# Side-chain replacements in a nanobody against a family 2 glycosyltransferase

The starting design is a 124-residue nanobody that lies across loops and helices of its target, a glycosyltransferase family 2 protein from Hyphomicrobiales.

Starting nanobody: EVQLVESGGGVVQPGGSLRLSCAASGFTFRFYNMEWVRQAPGKGPEWVSSINARGRITLYADSVKGRFTISRDNSKNTLYLQMNSLRPEDTALYYCARGLPFFDEPSPWFFDYSSQGTLVTVSS

Target: MADRAAMGTWMQKTGMQRKTASDRGERISVVIPAFNAEKYLAEAIGSVRRQSFPAAEIVVVDDGSTDRTAEIAKRFSGVTYVRQANAGVAAALNHGVRVARGDLIAFLSADDIWCDDKLALQRAALEGAASRLVFGHMLHFLSPELAPEEARGLVCPPDPMPAFSAGTMLTRLDTFRGIGELNETFAVGEFMDWYGRARDAGAEIVMLDAVVSRRRVHLGNQSTKALRQKSYAPVLKALIDRRRAAKTT

The predicted pose of the binder on its target:
Amino acid sequence: MADRAAMGTWMQKTGMQRKTASDRGERISVVIPAFNAEKYLAEAIGSVRRQSFPAAEIVVVDDGSTDRTAEIAKRFSGVTYVRQANAGVAAALNHGVRVARGDLIAFLSADDIWCDDKLALQRAALEGAASRLVFGHMLHFLSPELAPEEARGLVCPPDPMPAFSAGTMLTRLDTFRGIGELNETFAVGEFMDWYGRARDAGAEIVMLDAVVSRRRVHLGNQSTKALRQKSYAPVLKALIDRRRAAKTT
Amino acid sequence: EVQLVESGGGVVQPGGSLRLSCAASGFTFRFYNMEWVRQAPGKGPEWVSSINARGRITLYADSVKGRFTISRDNSKNTLYLQMNSLRPEDTALYYCARGLPFFDEPSPWFFDYSSQGTLVTVSS
Repeated sequence: MADRAAMGTWMQKTGMQRKTASDRGERISVVIPAFNAEKYLAEAIGSVRRQSFPAAEIVVVDDGSTDRTAEIAKRFSGVTYVRQANAGVAAALNHGVRVARGDLIAFLSADDIWCDDKLALQRAALEGAASRLVFGHMLHFLSPELAPEEARGLVCPPDPMPAFSAGTMLTRLDTFRGIGELNETFAVGEFMDWYGRARDAGAEIVMLDAVVSRRRVHLGNQSTKALRQKSYAPVLKALIDRRRAAKTT
Repeated sequence: EVQLVESGGGVVQPGGSLRLSCAASGFTFRFYNMEWVRQAPGKGPEWVSSINARGRITLYADSVKGRFTISRDNSKNTLYLQMNSLRPEDTALYYCARGLPFFDEPSPWFFDYSSQGTLVTVSS
């Protein structure tokens, strides 16, 4: 943002009004859910602060961490830190959405890194549309602290690929809220459920070819992989039930 | 360019078995979820089964659960559907599809490319 005093004076002298990010409805809230994220949270926050189109706020939602997560988040000026009892990533994302004050919403996992142009590219692709979800491609990388034998045991796809996740999405905050919260009872598939509800509500999907996010591959992903082995039956039932209900109208 | 070519269709009696294959090329197969979809004569498409990229998570429509088995061989870039205890209502054009990537989660509603289909006819 330009110097507000100088901007105000210039506009007064010319008799013109110039739109700011807030006047155009383009203030971006970024929500970072964090749980025991001391290793990578600083890099995640740093990648938001480096965006070529700036975030208006960064909300770190601490999901009951017991490590140095809170200390790390609070070192950054302008970061809103909120804490909750451990309730999972869906609950942390929902909490961040409830406190968000921007016009647009984006999410970043505490162990991932955004590409510098993510918000700029996605904001442009929104084109001010009321019901558009903008995604982008994601590129995996091996976390640099991994020993060679640790890295050999991990799957790290070498090519960018389209990614349908909260972490690659930019949309309007009122669009997100209008679709509703993530279902916190789902252990897996909570974003897929949300995405299905968005599509049923008529949301337009845009997938950018550009890489917008870098997904960190590290040993902590192994615990996440174990959680992803849980049954998808509840999410599948929810998707099917909504599709059947839509057809009976 | 993405290509999906299925084979293995044919005519079988009720209670019989068939195995469908889908050969994939033009993309890194082992990183994508895969789906089977069918379309009975005069009906719309019906999702049948999904498998995640690693082959560890499988989902089935209730109409085929316990009778059909989805699998994949990532070294051969090939998707399979083993269909047992076939019924006349399983008669359809069967095709495979590449699922949208939801971070290693199956995506039964969401796929981007599909094959042309192979006909399975179950009749006495």

Numbering is sequential along each chain, with no antibody scheme. The binder's long third loop supplies most of the interface: Leu100, Pro101 and Phe102 gather around target Phe164, while Glu105 and Pro106 meet the target helix bearing Arg228 and Tyr232. Binder Phe31 rests on target Pro157 and Pro158. All structures and binding effects here are computed, not measured.

## Glycine in place of Trp109

What would you expect glycine in place of Trp109 to do to binding strength, if anything?

Result: It is predicted to strengthen it. Tryptophan leans on target Arg243, whereas glycine has no steady partner, and binder Tyr32 and Pro108 now reach target Pro162 and Met192. Losing the bulky ring may let the loop settle. This candidate becomes the parent, the design on which further replacements are made.

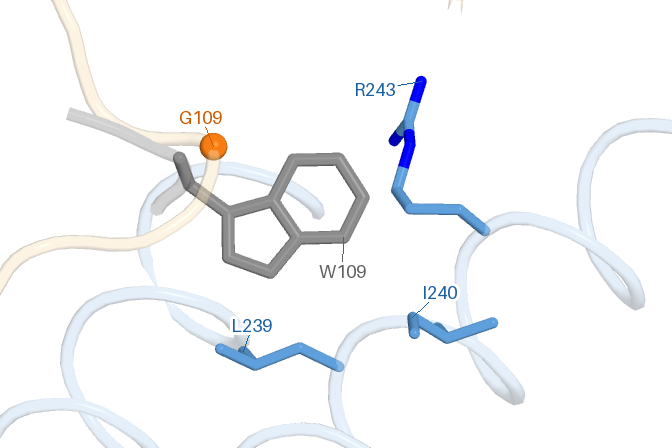
Glycine (orange) in place of Trp109 (gray), with target Leu239, Ile240 and Arg243 (blue). Throughout, dashed lines are the polar contacts of just the one model drawn; the discussion ignores those that don't recur across predictions.

## Aspartate in place of Arg30

With aspartate in place of Arg30, does the binder attach better than before?

Result: No, it is predicted to attach far less well. Arginine forms a salt bridge with target Asp159, and the candidate has no reliable placement, plausibly because two negative charges now meet. The parent stays.

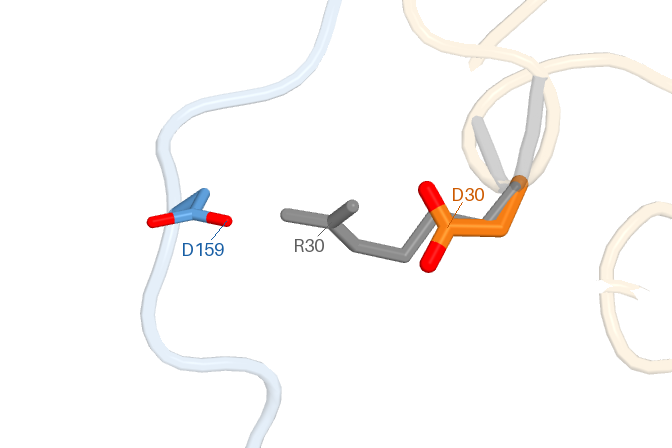
Aspartate in place of Arg30, laid onto the parent's pose, with target Asp159.

## Methionine in place of Pro106, isoleucine in place of Pro108

How do methionine in place of Pro106 and isoleucine in place of Pro108 change affinity?

Result: They sharply lower predicted affinity. Pro106 touches target Tyr232, and Pro108 touches target Met192 and Leu236. Without them, no convincing complex emerges. Their rigid rings may shape the loop, though neither replacement can be blamed alone. Both prolines remain.

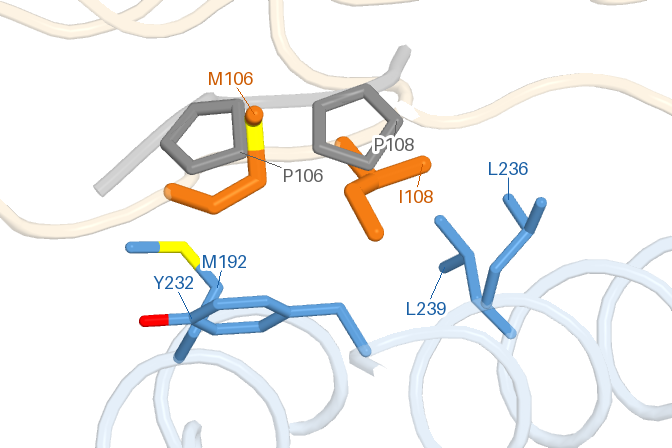
Methionine and isoleucine in place of Pro106 and Pro108, with target Met192, Tyr232, Leu236 and Leu239.

## Tyrosine in place of Phe111

Does tyrosine in place of Phe111 make the nanobody bind better?

Result: Yes, predicted binding goes up. Neither ring steadily touches the target. Elsewhere, binder Phe31 gains target Pro157 while binder Arg30 loses its salt bridge, so the contacts offer no clear explanation. Tyr111 is carried forward.

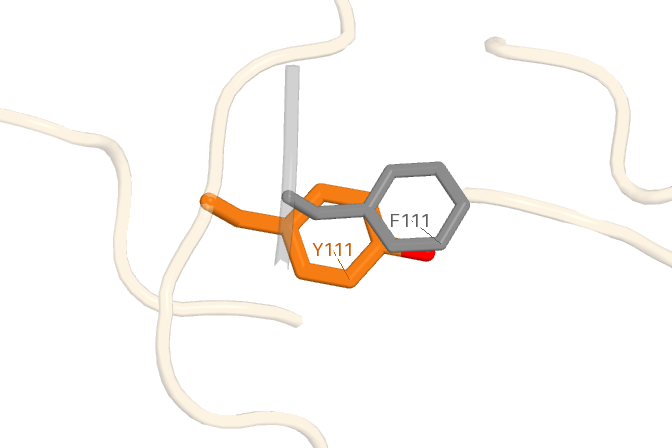
Tyrosine in place of Phe111, with no target residue near enough to draw.

## Glutamate in place of Phe31

Does the candidate with glutamate in place of Phe31 bind more tightly than the parent?

Result: No, modelled binding is far weaker. Phenylalanine lies against target Pro157, Pro158 and Met161, a nonpolar patch that probably accommodates a charge poorly. The candidate cannot be positioned with confidence and is set aside.

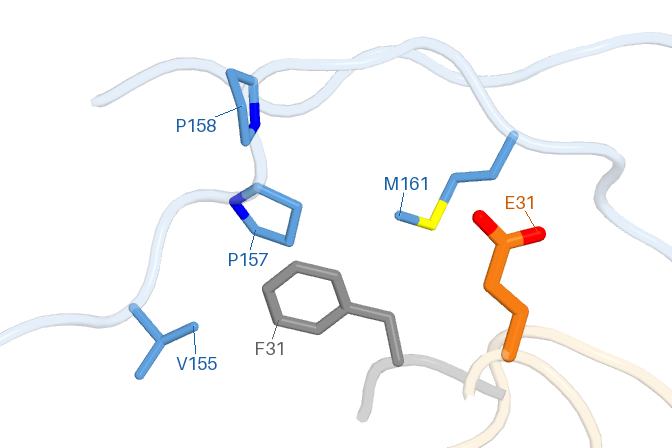
Glutamate in place of Phe31, with target Val155, Pro157, Pro158 and Met161.

## Alanine in place of Pro106

What, if anything, would you expect alanine in place of Pro106 to do to binding?

Result: It is predicted to weaken it. Alanine still touches target Tyr232 and adds a backbone hydrogen bond to it, but binder Glu105 loses its bond to the backbone of target Gly189. Proline's stiffness may matter more than the added bond. The parent is unchanged.

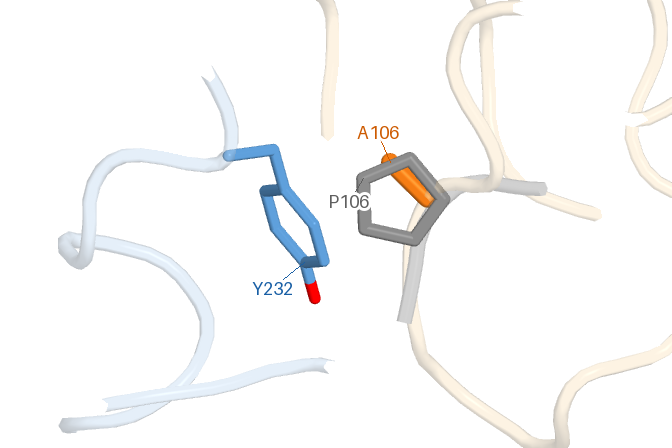
Alanine in place of Pro106, with target Tyr232.

## Tryptophan in place of Phe31, glycine in place of Phe103

With tryptophan in place of Phe31 and glycine in place of Phe103, does the binder attach better?

Result: Yes, it is predicted to attach far better, in a shifted pose. Position 31 keeps target Met161, trades Pro157 and Pro158 for His137 and Pro162, and hydrogen-bonds to the backbone of Pro160, which a phenylalanine ring cannot do. Phe103 presses on target Met138, Ser165 and Arg215, whereas glycine only grazes the surface. Binder Arg30 also regains its salt bridge. Removing one ring may let the other seat, but their contributions are not separated. Both replacements enter the parent.

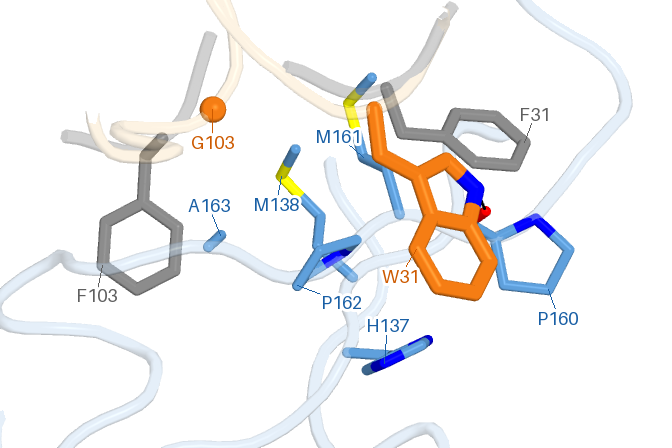
Tryptophan and glycine in place of Phe31 and Phe103, the old binder laid onto the new pose, with target His137, Met138 and Pro160 to Ala163.

## Isoleucine in place of Gly109

How does isoleucine in place of Gly109 change affinity?

Result: It lowers computed affinity. In this parent, the glycine backbone hydrogen-bonds to target Arg243. Isoleucine exchanges that bond for contact with target Leu239 and Ile240, and its branching near the backbone may strain the loop. Glycine stays.

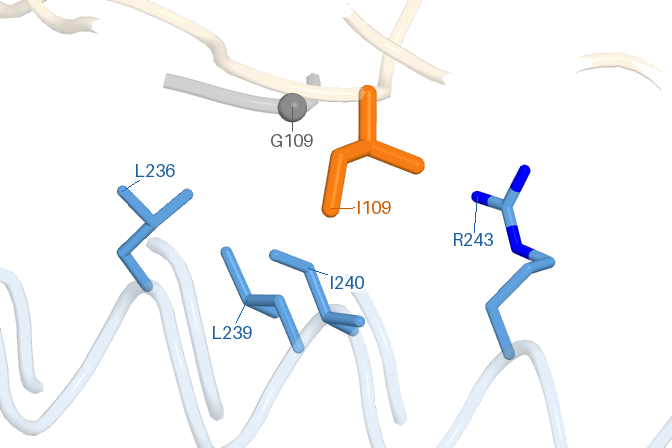
Isoleucine in place of Gly109, with target Leu236, Leu239, Ile240 and Arg243.

## Leucine in place of Pro101, tyrosine in place of Phe110

Do leucine in place of Pro101 and tyrosine in place of Phe110 improve binding?

Result: No, the candidate is expected to bind worse. Leucine preserves the backbone hydrogen bond with target Phe164 but no longer nestles against that residue. Tyrosine keeps target Leu239 and gains Tyr195, giving up Met192, Gly196 and Val235. The pose moves, and binder Trp31 loses its hydrogen bond. Either replacement could be responsible, and neither is kept.

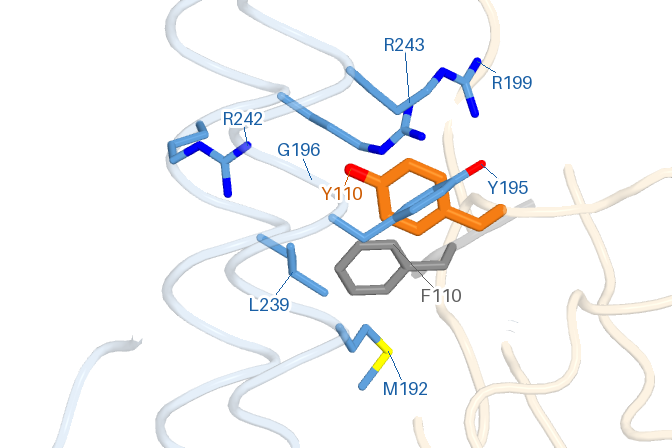
Tyrosine in place of Phe110, with target Met192, Tyr195, Gly196 and Leu239.

## Alanine in place of Pro101

Does the candidate with alanine in place of Pro101 bind more tightly than the parent?

Result: No, predicted binding is much weaker. Proline fits against target Pro162 and Phe164 and shares a backbone hydrogen bond with the latter. Alanine merely brushes Phe164, and binder Glu105 and Pro106 lose contacts with target Tyr232, suggesting that the ring helps anchor the whole loop. Proline is retained.

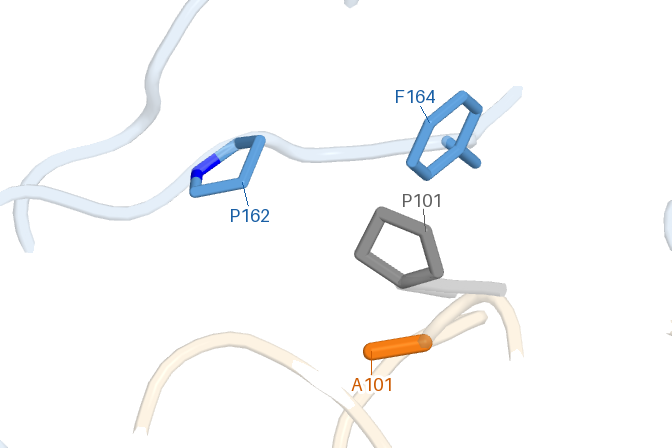
Alanine in place of Pro101, with target Pro162 and Phe164.

## Tyrosine in place of Arg54, aspartate in place of Arg56

What would you expect tyrosine in place of Arg54 and aspartate in place of Arg56 to do to binding?

Result: They are predicted to strengthen it. Arg54 touches target Pro157, and tyrosine covers Val155 as well. Aspartate sits against that same valine, which Arg56 scarcely reaches. Binder Arg30 adds a hydrogen bond to the backbone of target Pro160. A closer fit to this target loop may explain the pair's gain, and both are carried forward.

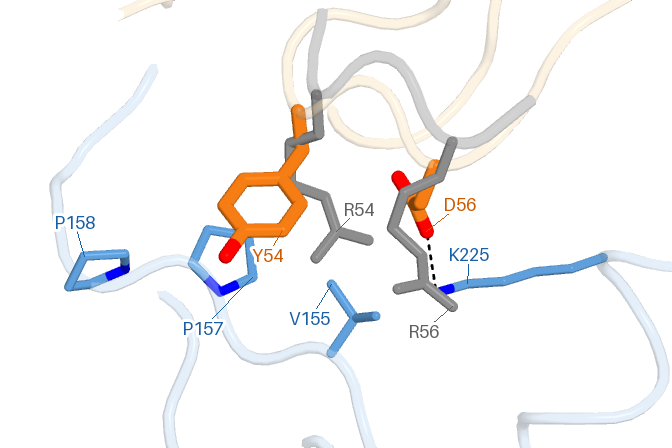
Tyrosine and aspartate in place of Arg54 and Arg56, with target Val155, Pro157, Pro158 and Lys225.

## Histidine in place of Phe102

With histidine in place of Phe102, does the binder attach better than before?

Result: No, it is modelled to attach far less well. Phenylalanine sits among target Phe164, Met192 and Tyr195. Histidine leaves the last two for Ala163 and Ser165 and hydrogen-bonds to the Phe164 backbone, which apparently cannot repay the lost hydrophobic contact. The parent stands.

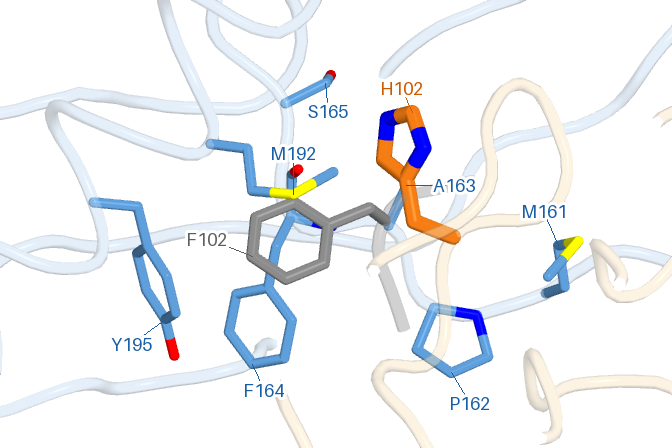
Histidine in place of Phe102, with target Ala163, Phe164, Ser165, Met192 and Tyr195.

## Tyrosine in place of Glu105

How does tyrosine in place of Glu105 change affinity?

Result: It greatly lowers predicted affinity. Glutamate forms a salt bridge with target Arg228 and a hydrogen bond with target Tyr232. The new ring lies against Tyr232 but makes neither bond, so the carboxylate seems important. Glutamate stays.

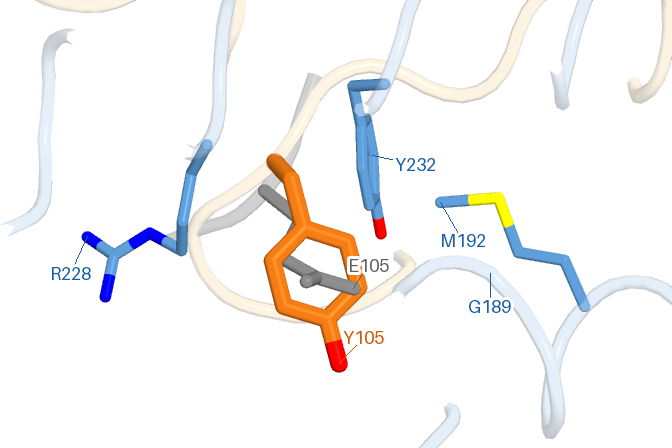
Tyrosine in place of Glu105, with target Gly189, Met192, Arg228 and Tyr232.

## Isoleucine in place of Leu59, leucine in place of Gly109

Do isoleucine in place of Leu59 and leucine in place of Gly109 improve binding?

Result: No, predicted binding stays about the same. Either residue at 59 touches target Gln229 and Tyr232. Gly109 only skims the target in this parent, while leucine meets target Leu236, Leu239 and Ile240 and makes a backbone hydrogen bond to Arg243. These extra contacts bring no net gain, although the two replacements could offset each other. Neither is adopted.

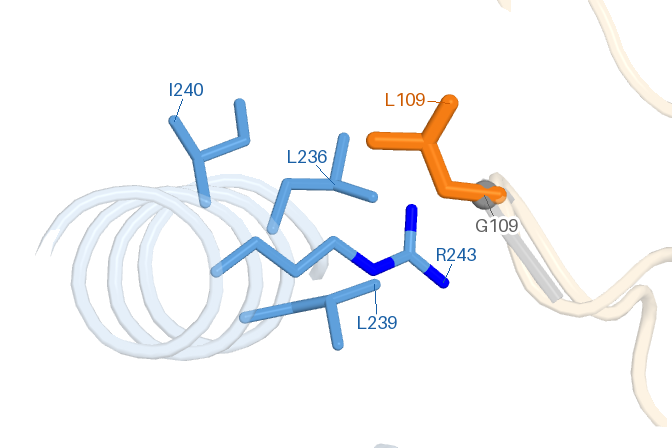
Leucine in place of Gly109, with target Leu236, Leu239, Ile240 and Arg243.

## Valine in place of Trp31

Does the candidate with valine in place of Trp31 bind more tightly than the parent?

Result: No, computed binding is weaker. Valine keeps target Met161 but loses His137, Pro162 and the bond to Pro160, and binder Tyr54 and Asp56 slip off target Val155. Valine is probably too short to span this patch. Tryptophan remains.

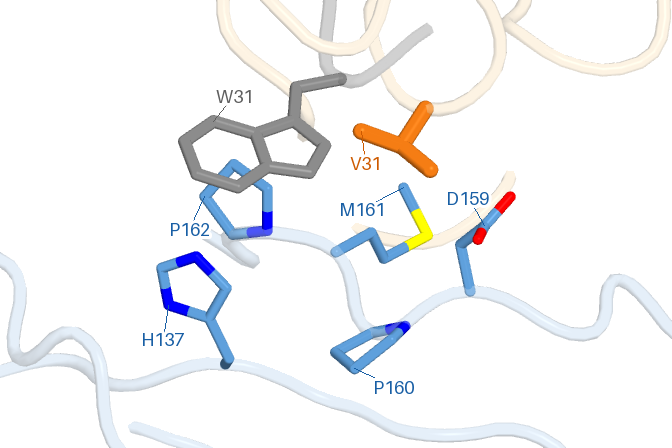
Valine in place of Trp31, with target His137 and Asp159 to Pro162.

## The final design and what the target wants

The best design in the series differs from the start by Trp31, Tyr54, Asp56, Gly103, Gly109 and Tyr111. It is predicted to bind far better, with a confidently modelled interface.

Final nanobody: EVQLVESGGGVVQPGGSLRLSCAASGFTFRWYNMEWVRQAPGKGPEWVSSINAYGDITLYADSVKGRFTISRDNSKNTLYLQMNSLRPEDTALYYCARGLPFGDEPSPGFYDYSSQGTLVTVSS

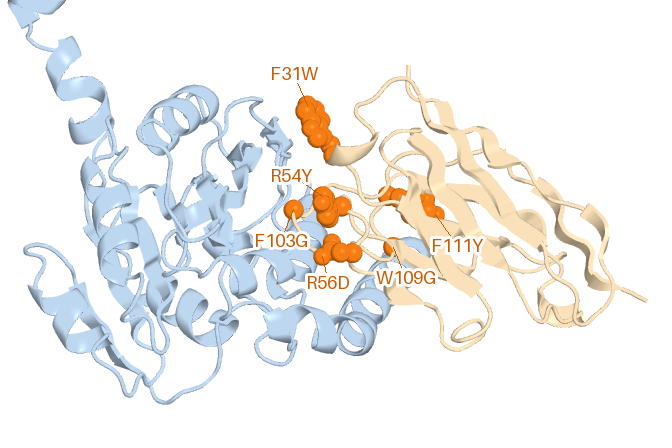
The final complex, with the target pale blue, the binder pale orange and side chains that differ from the start as orange spheres.

The predictions favor a hydrophobic center, with binder Pro101 against target Pro162 and Phe164, and binder Phe102 among target Phe164, Met192 and Tyr195. They also favor a large aromatic residue at binder position 31 and proline at 106. Two charge pairs flank this center: binder Arg30 near target Asp159, and binder Glu105 with target Arg228.

Binder Tyr54, Asp56, Gly103, Pro108 and Phe110 are supported only by paired replacements, and Tyr111 helps for no evident reason. At 109, glycine fares better than tryptophan or isoleucine, while leucine appears tolerated alongside Ile59.

The predictions argue against acidic residues at binder positions 30 and 31, valine at 31, alanine at 101 or 106, histidine at 102 and tyrosine at 105. On this surface, a new contact is worth judging against the contacts it displaces.